# Fitting an antibody to the helices and loops of a SnoaL-like protein

The site on this bacterial SnoaL-like protein posed a problem of mixed chemistry. A tyrosine, a proline and small aliphatic helix residues offered nonpolar surface, but among them lay a histidine, an aspartate, asparagines and backbone groups that can take hydrogen bonds. An antibody Fv had to cover the first kind without stranding the second.

Target sequence: MLTEHKAKEFAEHWIQAWNNHDIESIVSHYAGDVEYFSPFLTRLANNPHGTLRGKWALKEYLAKGLAAYPDLNFVLKNVLFGVRSIVIQYQSVNNLNASEVFEFDENGLVSRVQCHYDKW

Starting Fv: VH: EVQLVESGGGVVQPGGSLRLSCAASGFTGIVHYMSWIRQAPGKGLEWVSGIVVIGDLTYYRDSVKGRFTISRDNSRKTLYLQMNSLRAEDTAVYYCARIDRGLENRTIEFYWGQGTTVTVSS VL: DIVMTQTPLSLPVTPGEPASISCRSNQDLPEIAGDNFVEWYLQKPGQSPRLLIYKASNRASGVPDRFSGSGAGTDFTLRISRVEAEDVGVYYCMQRSVTSSTFGQGTKVDIK

Predicted starting complex, target first:
């Protein structure tokens, strides 16, 4: 079951994977059939609905983000706990305040992500 | 001390092939994106192809799709452009360019080579 | 396809005076996290292009502060506050996307 310690450990590993620009480590957090929602999908992936499904489509999208921001360095701010879910609050690129809601499947992998930012 | 050096240009007949190389040396940053840009004699700059290093995602301008292939060697130090089915309009100076993240300060660093000349003529 | 149109194509300048170059795209450019991915380059005769401005308004390292960039959406501008003789050459704008990039046709800047 999800504990505070496990949630903080997940968040720290996720942030570290991003800050190392380690795409394989980043995507290892996600289920193969992950649903991913982000307003930036319209801009980086020509995806007007802001949604994608599947780990491999997600990997391509995230690689584009890393290419657009070679200086990316996320700063963890807070971790909030929910039912089989967490919210990771962090400072993103361009000083954006970001919140991502992660929902976990029964295997402990992220099955659904809702990304939120304070600007576009 | 940082250098991008293109090579492999030359004179070739229409329908021929060339392979351009871009050797990198002296870099301390982490490469994120590499590309080929060309300039026909007396003309402007034209992006040809790019590779997103993370994920090895390759992209091409429409006029070269299916004829040109961008790639990197296993050491990740040399960028290539394989050019097949060359046409007169491919005649240009070809530049190698890259975007890095600086290790020390995480700055975005842009680099260009000096170019190599490709001439396609009958 | 995104098309970047520069005006003017030829810009005679007087040293000490301001100058500006316009770059217009045929459609709104992709904006990511509030950034407009437009670059400006100067190519002097016989040389490789030199980056002046990236992300529409950020000066590249070593570029004098007399160069500035601005713009959003479809309209972008490079300004030189006081032109110097060394500023002659061909200026290019470019939109950068991850999947492709497009240059304007260039603006040749010469001394009057």

All structures and outcomes here are computational predictions, and none was checked by experiment. Numbering runs sequentially along each chain rather than by an antibody scheme. Antibody residues carry VH or VL, and unlabelled residues belong to the target.

In the starting model, CDR-H1 and CDR-H3 met His21 and the loop around Pro70, CDR-H2 lay against the helix bearing Ala63 and Ala67, and CDR-L1 reached Arg43, Leu44, Tyr69 and Asn94. Each candidate carried one mutation and was compared with the baseline, the best design up to that point.

## Polar contacts at Tyr69 and His21

The first candidate, VL Asp35Ile in CDR-L1, was predicted to impair binding severely. The aspartate had rested against Tyr69 and hydrogen-bonded to both Tyr69 and Asn94. Isoleucine cannot make those side-chain bonds, which may be why the model found no reliable binding arrangement.

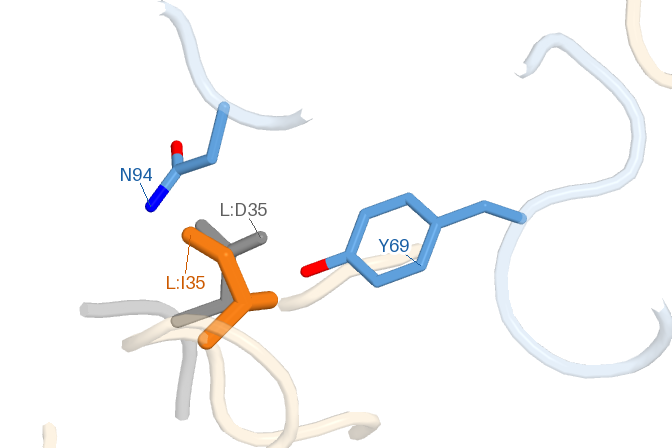
VL Asp35Ile beside Tyr69 and Asn94, with the old side chain in gray, the new one in orange and target residues in blue. Dashes in these pictures mark polar contacts in a single prediction; the text goes by what most predictions agree on, which may be fewer bonds.

VH His32Leu, in CDR-H1, was a far poorer predicted binder. The histidine had hydrogen-bonded to His21 while lying against His21 and Pro70. Leucine offered similar bulk without the flat ring or its nitrogens, and the complex could not be modelled with confidence. Nonpolar volume alone seemed insufficient here.

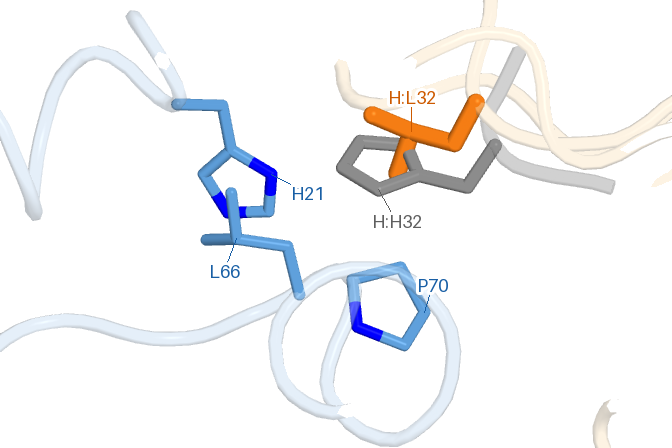
VH His32Leu with His21, Leu66 and Pro70.

VL Asp35Asn was expected to reduce affinity, though less drastically than isoleucine had. Asparagine kept the size of aspartate, but removed the charge and replaced an accepting oxygen with a donating nitrogen. Its placement on the target was uncertain, suggesting that Tyr69 and Asn94 were better served by a carboxylate than by a neutral amide.

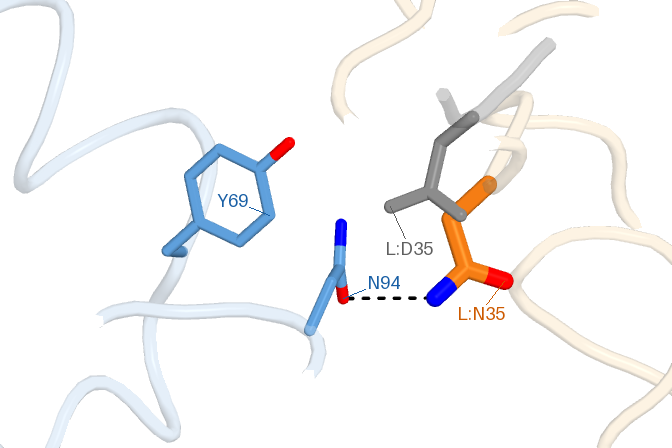
VL Asp35Asn next to Tyr69 and Asn94.

## The CDR-H3 margin and the CDR-L1 face

VH Asp100Thr, in CDR-H3, left predicted binding essentially unchanged. The aspartate had only grazed Pro70, and threonine made no persistent contact with the target. Elsewhere, VH Leu57 met Lys64 and VL Lys55 settled against Tyr69, without net benefit. The starting design remained the baseline.

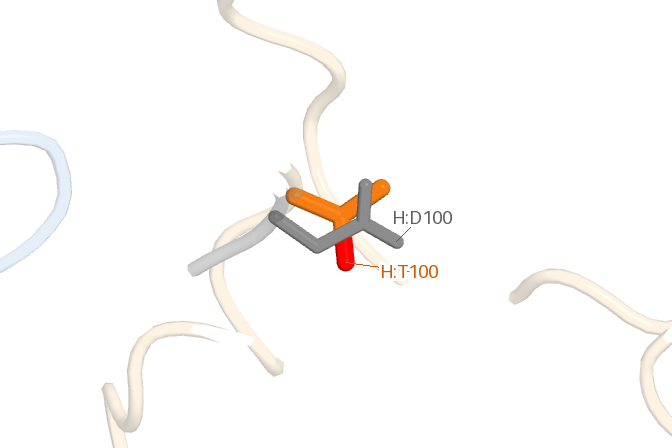
VH Asp100Thr, with no target residue near enough to be drawn.

VL Ala33Phe, in CDR-L1, gave a predicted loss. The backbone hydrogen bond from this position to Asn94 survived, and the new ring reached Phe40, Tyr69, Val93, Leu96 and Tyr117. VH Arg101 gained a bond to the Pro70 backbone, VL Ile32 met Ala68, and VL Glu31 exchanged its backbone bond to Arg43 for a salt bridge. However, both VH His32 and VH Arg101 lost their hydrogen bonds to His21. Accommodating the ring may have shifted the Fv, at a cost on the VH side that outweighed the added contact.

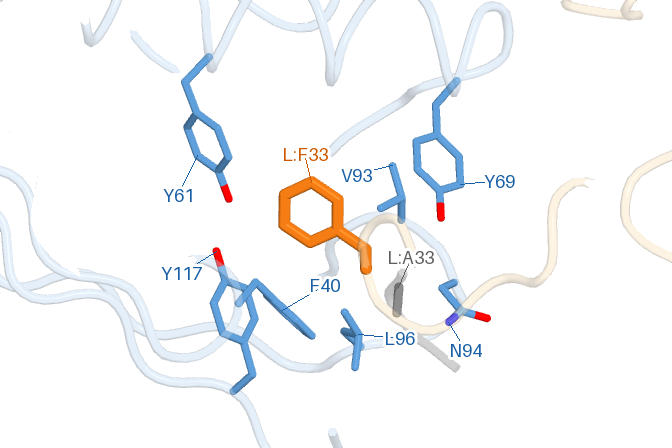
VL Ala33Phe among Phe40, Tyr61, Tyr69, Val93, Asn94, Leu96 and Tyr117.

At the neighbouring position, VL Ile32Arg was expected to reduce affinity sharply. Isoleucine had nestled against Arg43 and Leu44, with its backbone hydrogen-bonded to Tyr69. No dependable pose emerged for arginine. It plausibly gave up a compact hydrophobic fit while bringing positive charge close to Arg43 and Lys64.

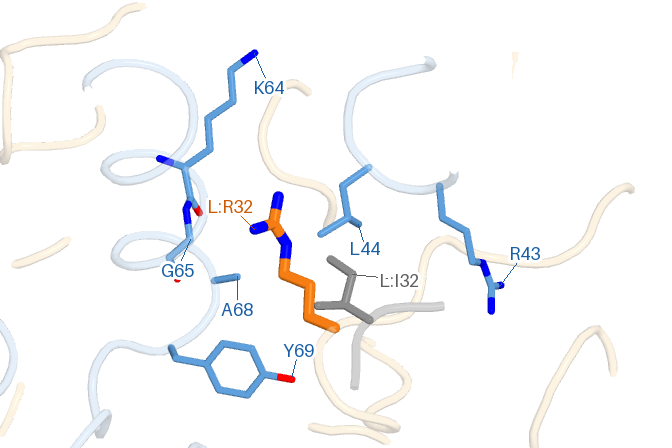
VL Ile32Arg near Arg43, Leu44, Lys64, Ala68 and Tyr69.

VL Phe37Tyr, also in CDR-L1, produced a large predicted loss. Phenylalanine had lain against Tyr69, and adding just a hydroxyl left the model unsure how the partners fitted together. The oxygen may have lacked room or a hydrogen-bond partner, although the contacts could not establish either explanation.

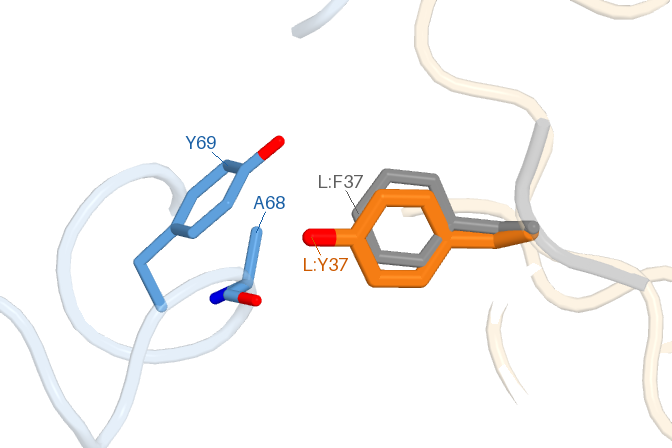
VL Phe37Tyr overlaid on the baseline pose, beside Ala68 and Tyr69.

With VH Gly102Asn, in CDR-H3, predicted affinity stayed about level. Neither residue engaged the target consistently. VH His32 traded its His21 hydrogen bond for one to the Ala67 backbone, VH Arg106 gained a bond to Asn73, and CDR-H2 lost contact with Glu60 and Ala63. These shifts apparently balanced out, and the mutation was not kept.

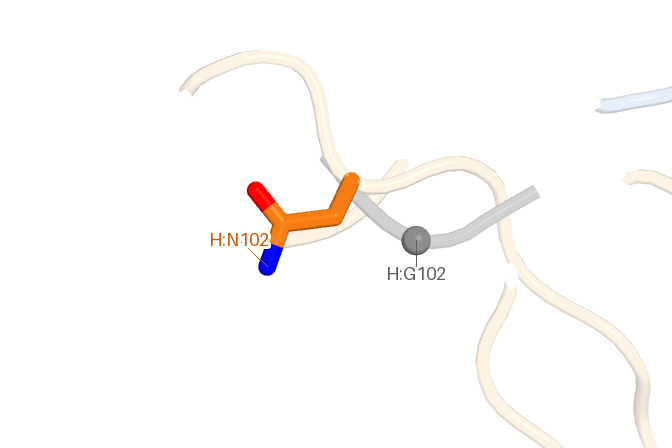
VH Gly102Asn, too far from the target for any of its residues to appear.

VL Ala33Lys was predicted to impair binding heavily. Alanine had bonded to Asn94 through its backbone, whereas the lysine variant could not be positioned reliably. A long, charged side chain was probably ill suited to the neighbourhood of Val93 and Leu96. Together with the phenylalanine result, this suggested that the position favored a small residue.

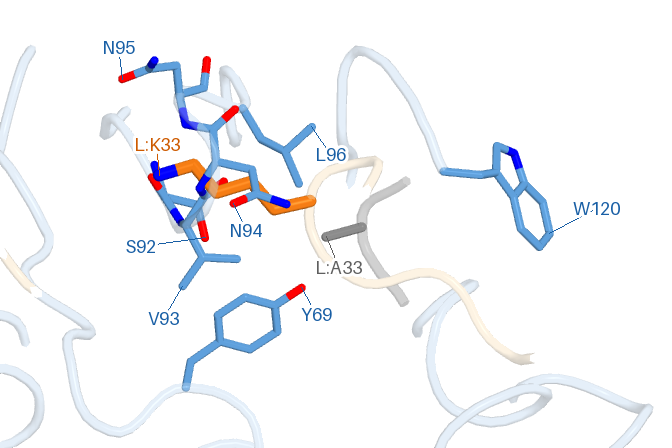
VL Ala33Lys superimposed on the baseline pose, near Tyr69, Val93, Asn94, Leu96 and Trp120.

## Around Asp71 and Asn73

VL Lys55Arg, in CDR-L2, was predicted to improve binding. Lysine had only brushed Tyr69, while arginine lay against it and formed a salt bridge with Asp71. The longer reach and flat guanidinium probably let one side chain serve both the aromatic ring and the carboxylate. Elsewhere, VH His32 met Leu66, VH Leu57 met Lys64 and VH Arg101 bonded to the Pro70 backbone, although CDR-H3 gave up some packing against Asp71 and Asn73. This candidate became the baseline.

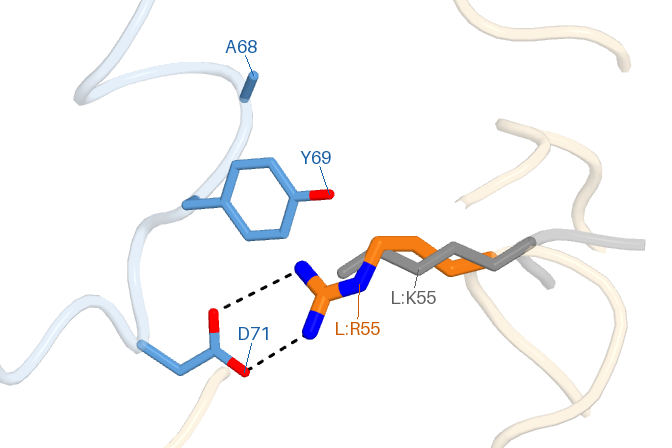
VL Lys55Arg with Ala68, Tyr69 and Asp71.

On that background, VH Arg106His in CDR-H3 was neither a better nor a poorer predicted binder. Arginine had hydrogen-bonded to Asn73, and histidine simply leaned against the same residue. That bond seemed to contribute little beyond what simple contact could supply. The baseline kept its arginine.

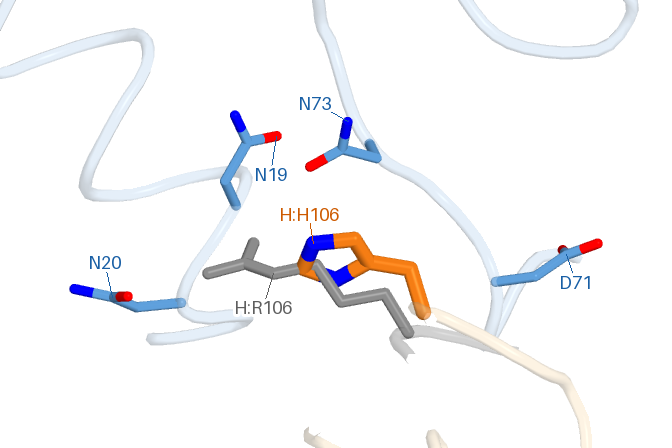
VH Arg106His near Asn19, Asn20, Asp71 and Asn73.

## CDR-H2 against the helices

VH Ile54Gly was expected to enhance affinity. Isoleucine had contacted Ile23, Ala63 and Leu66, whereas glycine merely skimmed Ile23, Lys59 and Ala63, and nearby VH Val52 gained contact with Ala63. Losing hydrophobic contact would usually be a cost, so the contacts alone did not explain the result. Removing a branched side chain may have relieved crowding or let the loop settle more comfortably against the helix. The mutation joined VL Lys55Arg in the baseline.

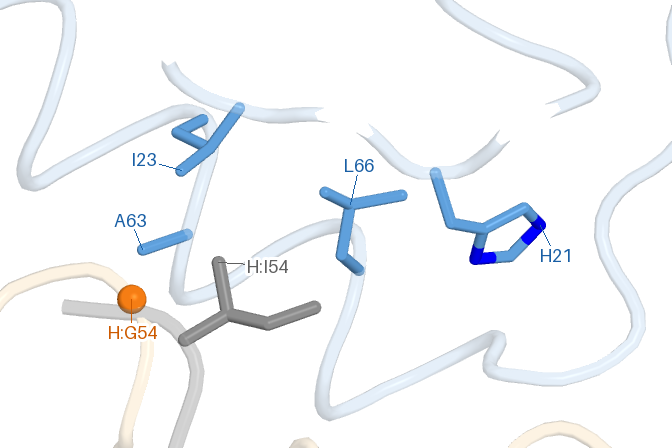
VH Ile54Gly opposite His21, Ile23, Ala63 and Leu66.

## His21 and the loop from Tyr69 to Leu72

VH Arg101Ile, in CDR-H3, was a poorer predicted binder. Arginine had hydrogen-bonded to His21 and to the backbones of Asn19, Pro70 and Leu72, while also lying along His21 and Pro70. Isoleucine contacted His21, Pro70 and Asp71 but made none of those bonds. VH Arg106 picked up the Asn19 backbone, evidently without making up the difference. The guanidinium's ability to bridge separate stretches of the target appeared to matter.

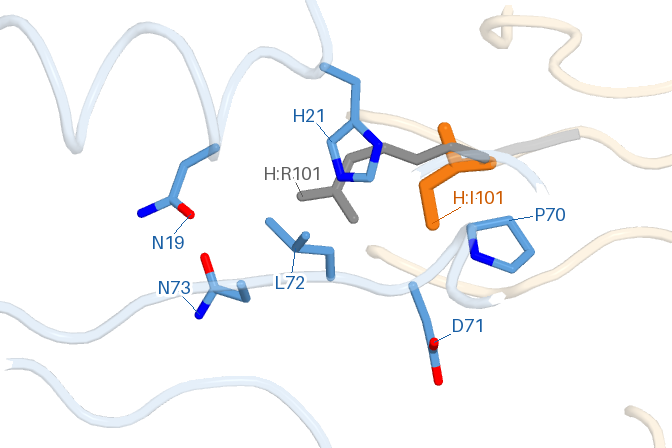
VH Arg101Ile amid Asn19, His21, Pro70, Asp71, Leu72 and Asn73.

VH His32Tyr brought a steep predicted loss. Tyrosine still hydrogen-bonded to His21 and touched His21 and Pro70, but lacked the histidine's contacts with Leu66 and Ala67. VH Arg101 also lost its bond to the Pro70 backbone. These changes only partly explained so large an effect. Taken with leucine, the result suggested that both the compact shape and the polarity of the imidazole counted.

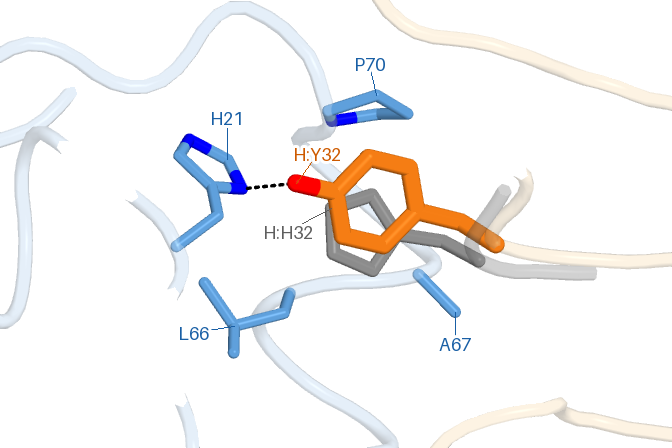
VH His32Tyr with His21, Leu66, Ala67 and Pro70.

VH Arg101Asp was expected to reduce affinity drastically. In place of arginine's bonds to His21 and the target backbone, the model returned no trustworthy complex. Aspartate is short, cannot donate to backbone carbonyls and would put negative charge near Asp71. It presumably also sacrificed the nonpolar contact that isoleucine had preserved, consistent with its greater penalty.

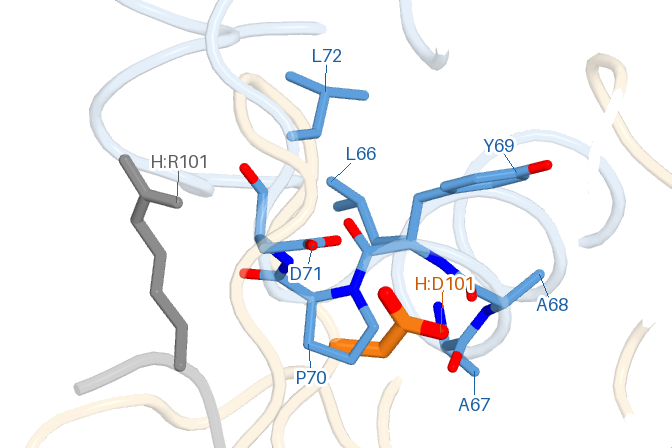
VH Arg101Asp laid onto the baseline pose, alongside the target segment from Leu66 to Leu72.

VL Asp35Trp was a much poorer predicted binder. The indole contacted Tyr69 and Asn94 but replaced neither of the aspartate's hydrogen bonds. VH Arg106 gained packing against Asn73, while VH Arg101 lost its bond to the Pro70 backbone. Branched, amide and aromatic replacements had now all fallen short, pointing to a preference for the small carboxylate.

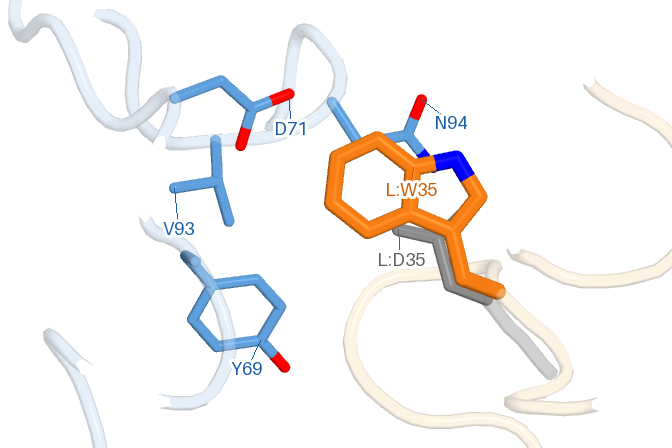
VL Asp35Trp near Tyr69, Asp71, Val93 and Asn94.

VH Thr107Gly, in CDR-H3, gave a predicted gain. Threonine had made only glancing contact with Asp71, and glycine was similarly marginal at Pro70 and Asp71, so direct contacts did not account for the improvement. Glycine permits backbone angles that threonine disfavors, which may have eased the loop into its bound shape. The mutation was carried into the baseline.

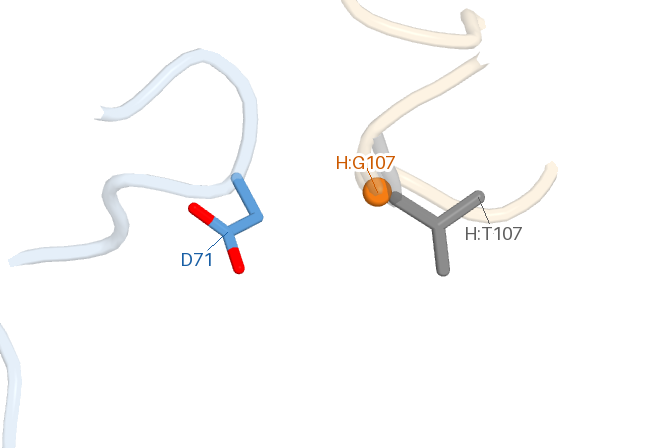
VH Thr107Gly beside Asp71.

## The assembled interface

The best design combined VL Lys55Arg, VH Ile54Gly and VH Thr107Gly. It was a far better predicted binder than the starting Fv, and its interface was modelled with confidence.

Final Fv: VH: EVQLVESGGGVVQPGGSLRLSCAASGFTGIVHYMSWIRQAPGKGLEWVSGIVVGGDLTYYRDSVKGRFTISRDNSRKTLYLQMNSLRAEDTAVYYCARIDRGLENRGIEFYWGQGTTVTVSS VL: DIVMTQTPLSLPVTPGEPASISCRSNQDLPEIAGDNFVEWYLQKPGQSPRLLIYRASNRASGVPDRFSGSGAGTDFTLRISRVEAEDVGVYYCMQRSVTSSTFGQGTKVDIK

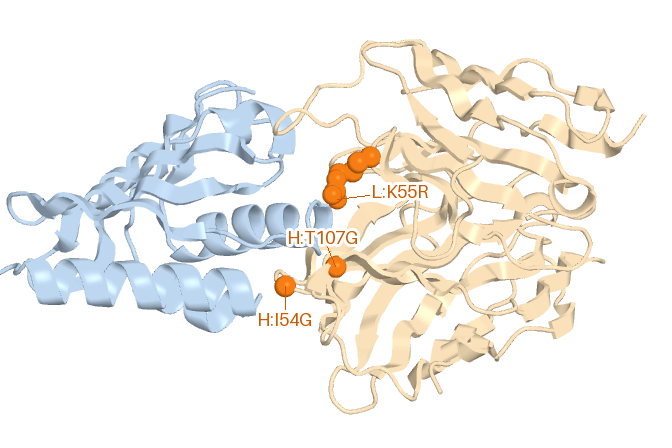
The whole final complex, with the target in pale blue, the Fv in pale orange and the side chains that differ from the start as orange spheres.

The predictions favored a binder built around His21 and the stretch from Ala68 to Leu72. On the VH side, this meant a compact polar ring at VH His32, bonded to His21 and fitted against Leu66, Ala67 and Pro70. It also meant a long hydrogen-bond donor at VH Arg101, reaching His21 and the backbones of Asn19 and Leu72.

On the VL side, Tyr69 was best surrounded by the carboxylate of VL Asp35, the unsubstituted ring of VL Phe37 and the guanidinium of VL Arg55, which also paired with Asp71. VL Ile32 supplied a hydrophobic partner for Leu44, and the small VL Ala33 sat against Leu96 with its backbone bonded to Asn94. Glycine was preferred to the original branched residues at VH positions 54 and 107, while VH positions 100, 102 and 106 tolerated the one replacement tried at each.

The models argued against trading the central hydrogen-bonding side chains for hydrophobic ones, enlarging VH His32, VL Ala33 or VL Phe37, putting positive charge at VL positions 32 or 33, and placing an acid at VH position 101. At this site, they favored well-matched polar groups and a close fit over added bulk.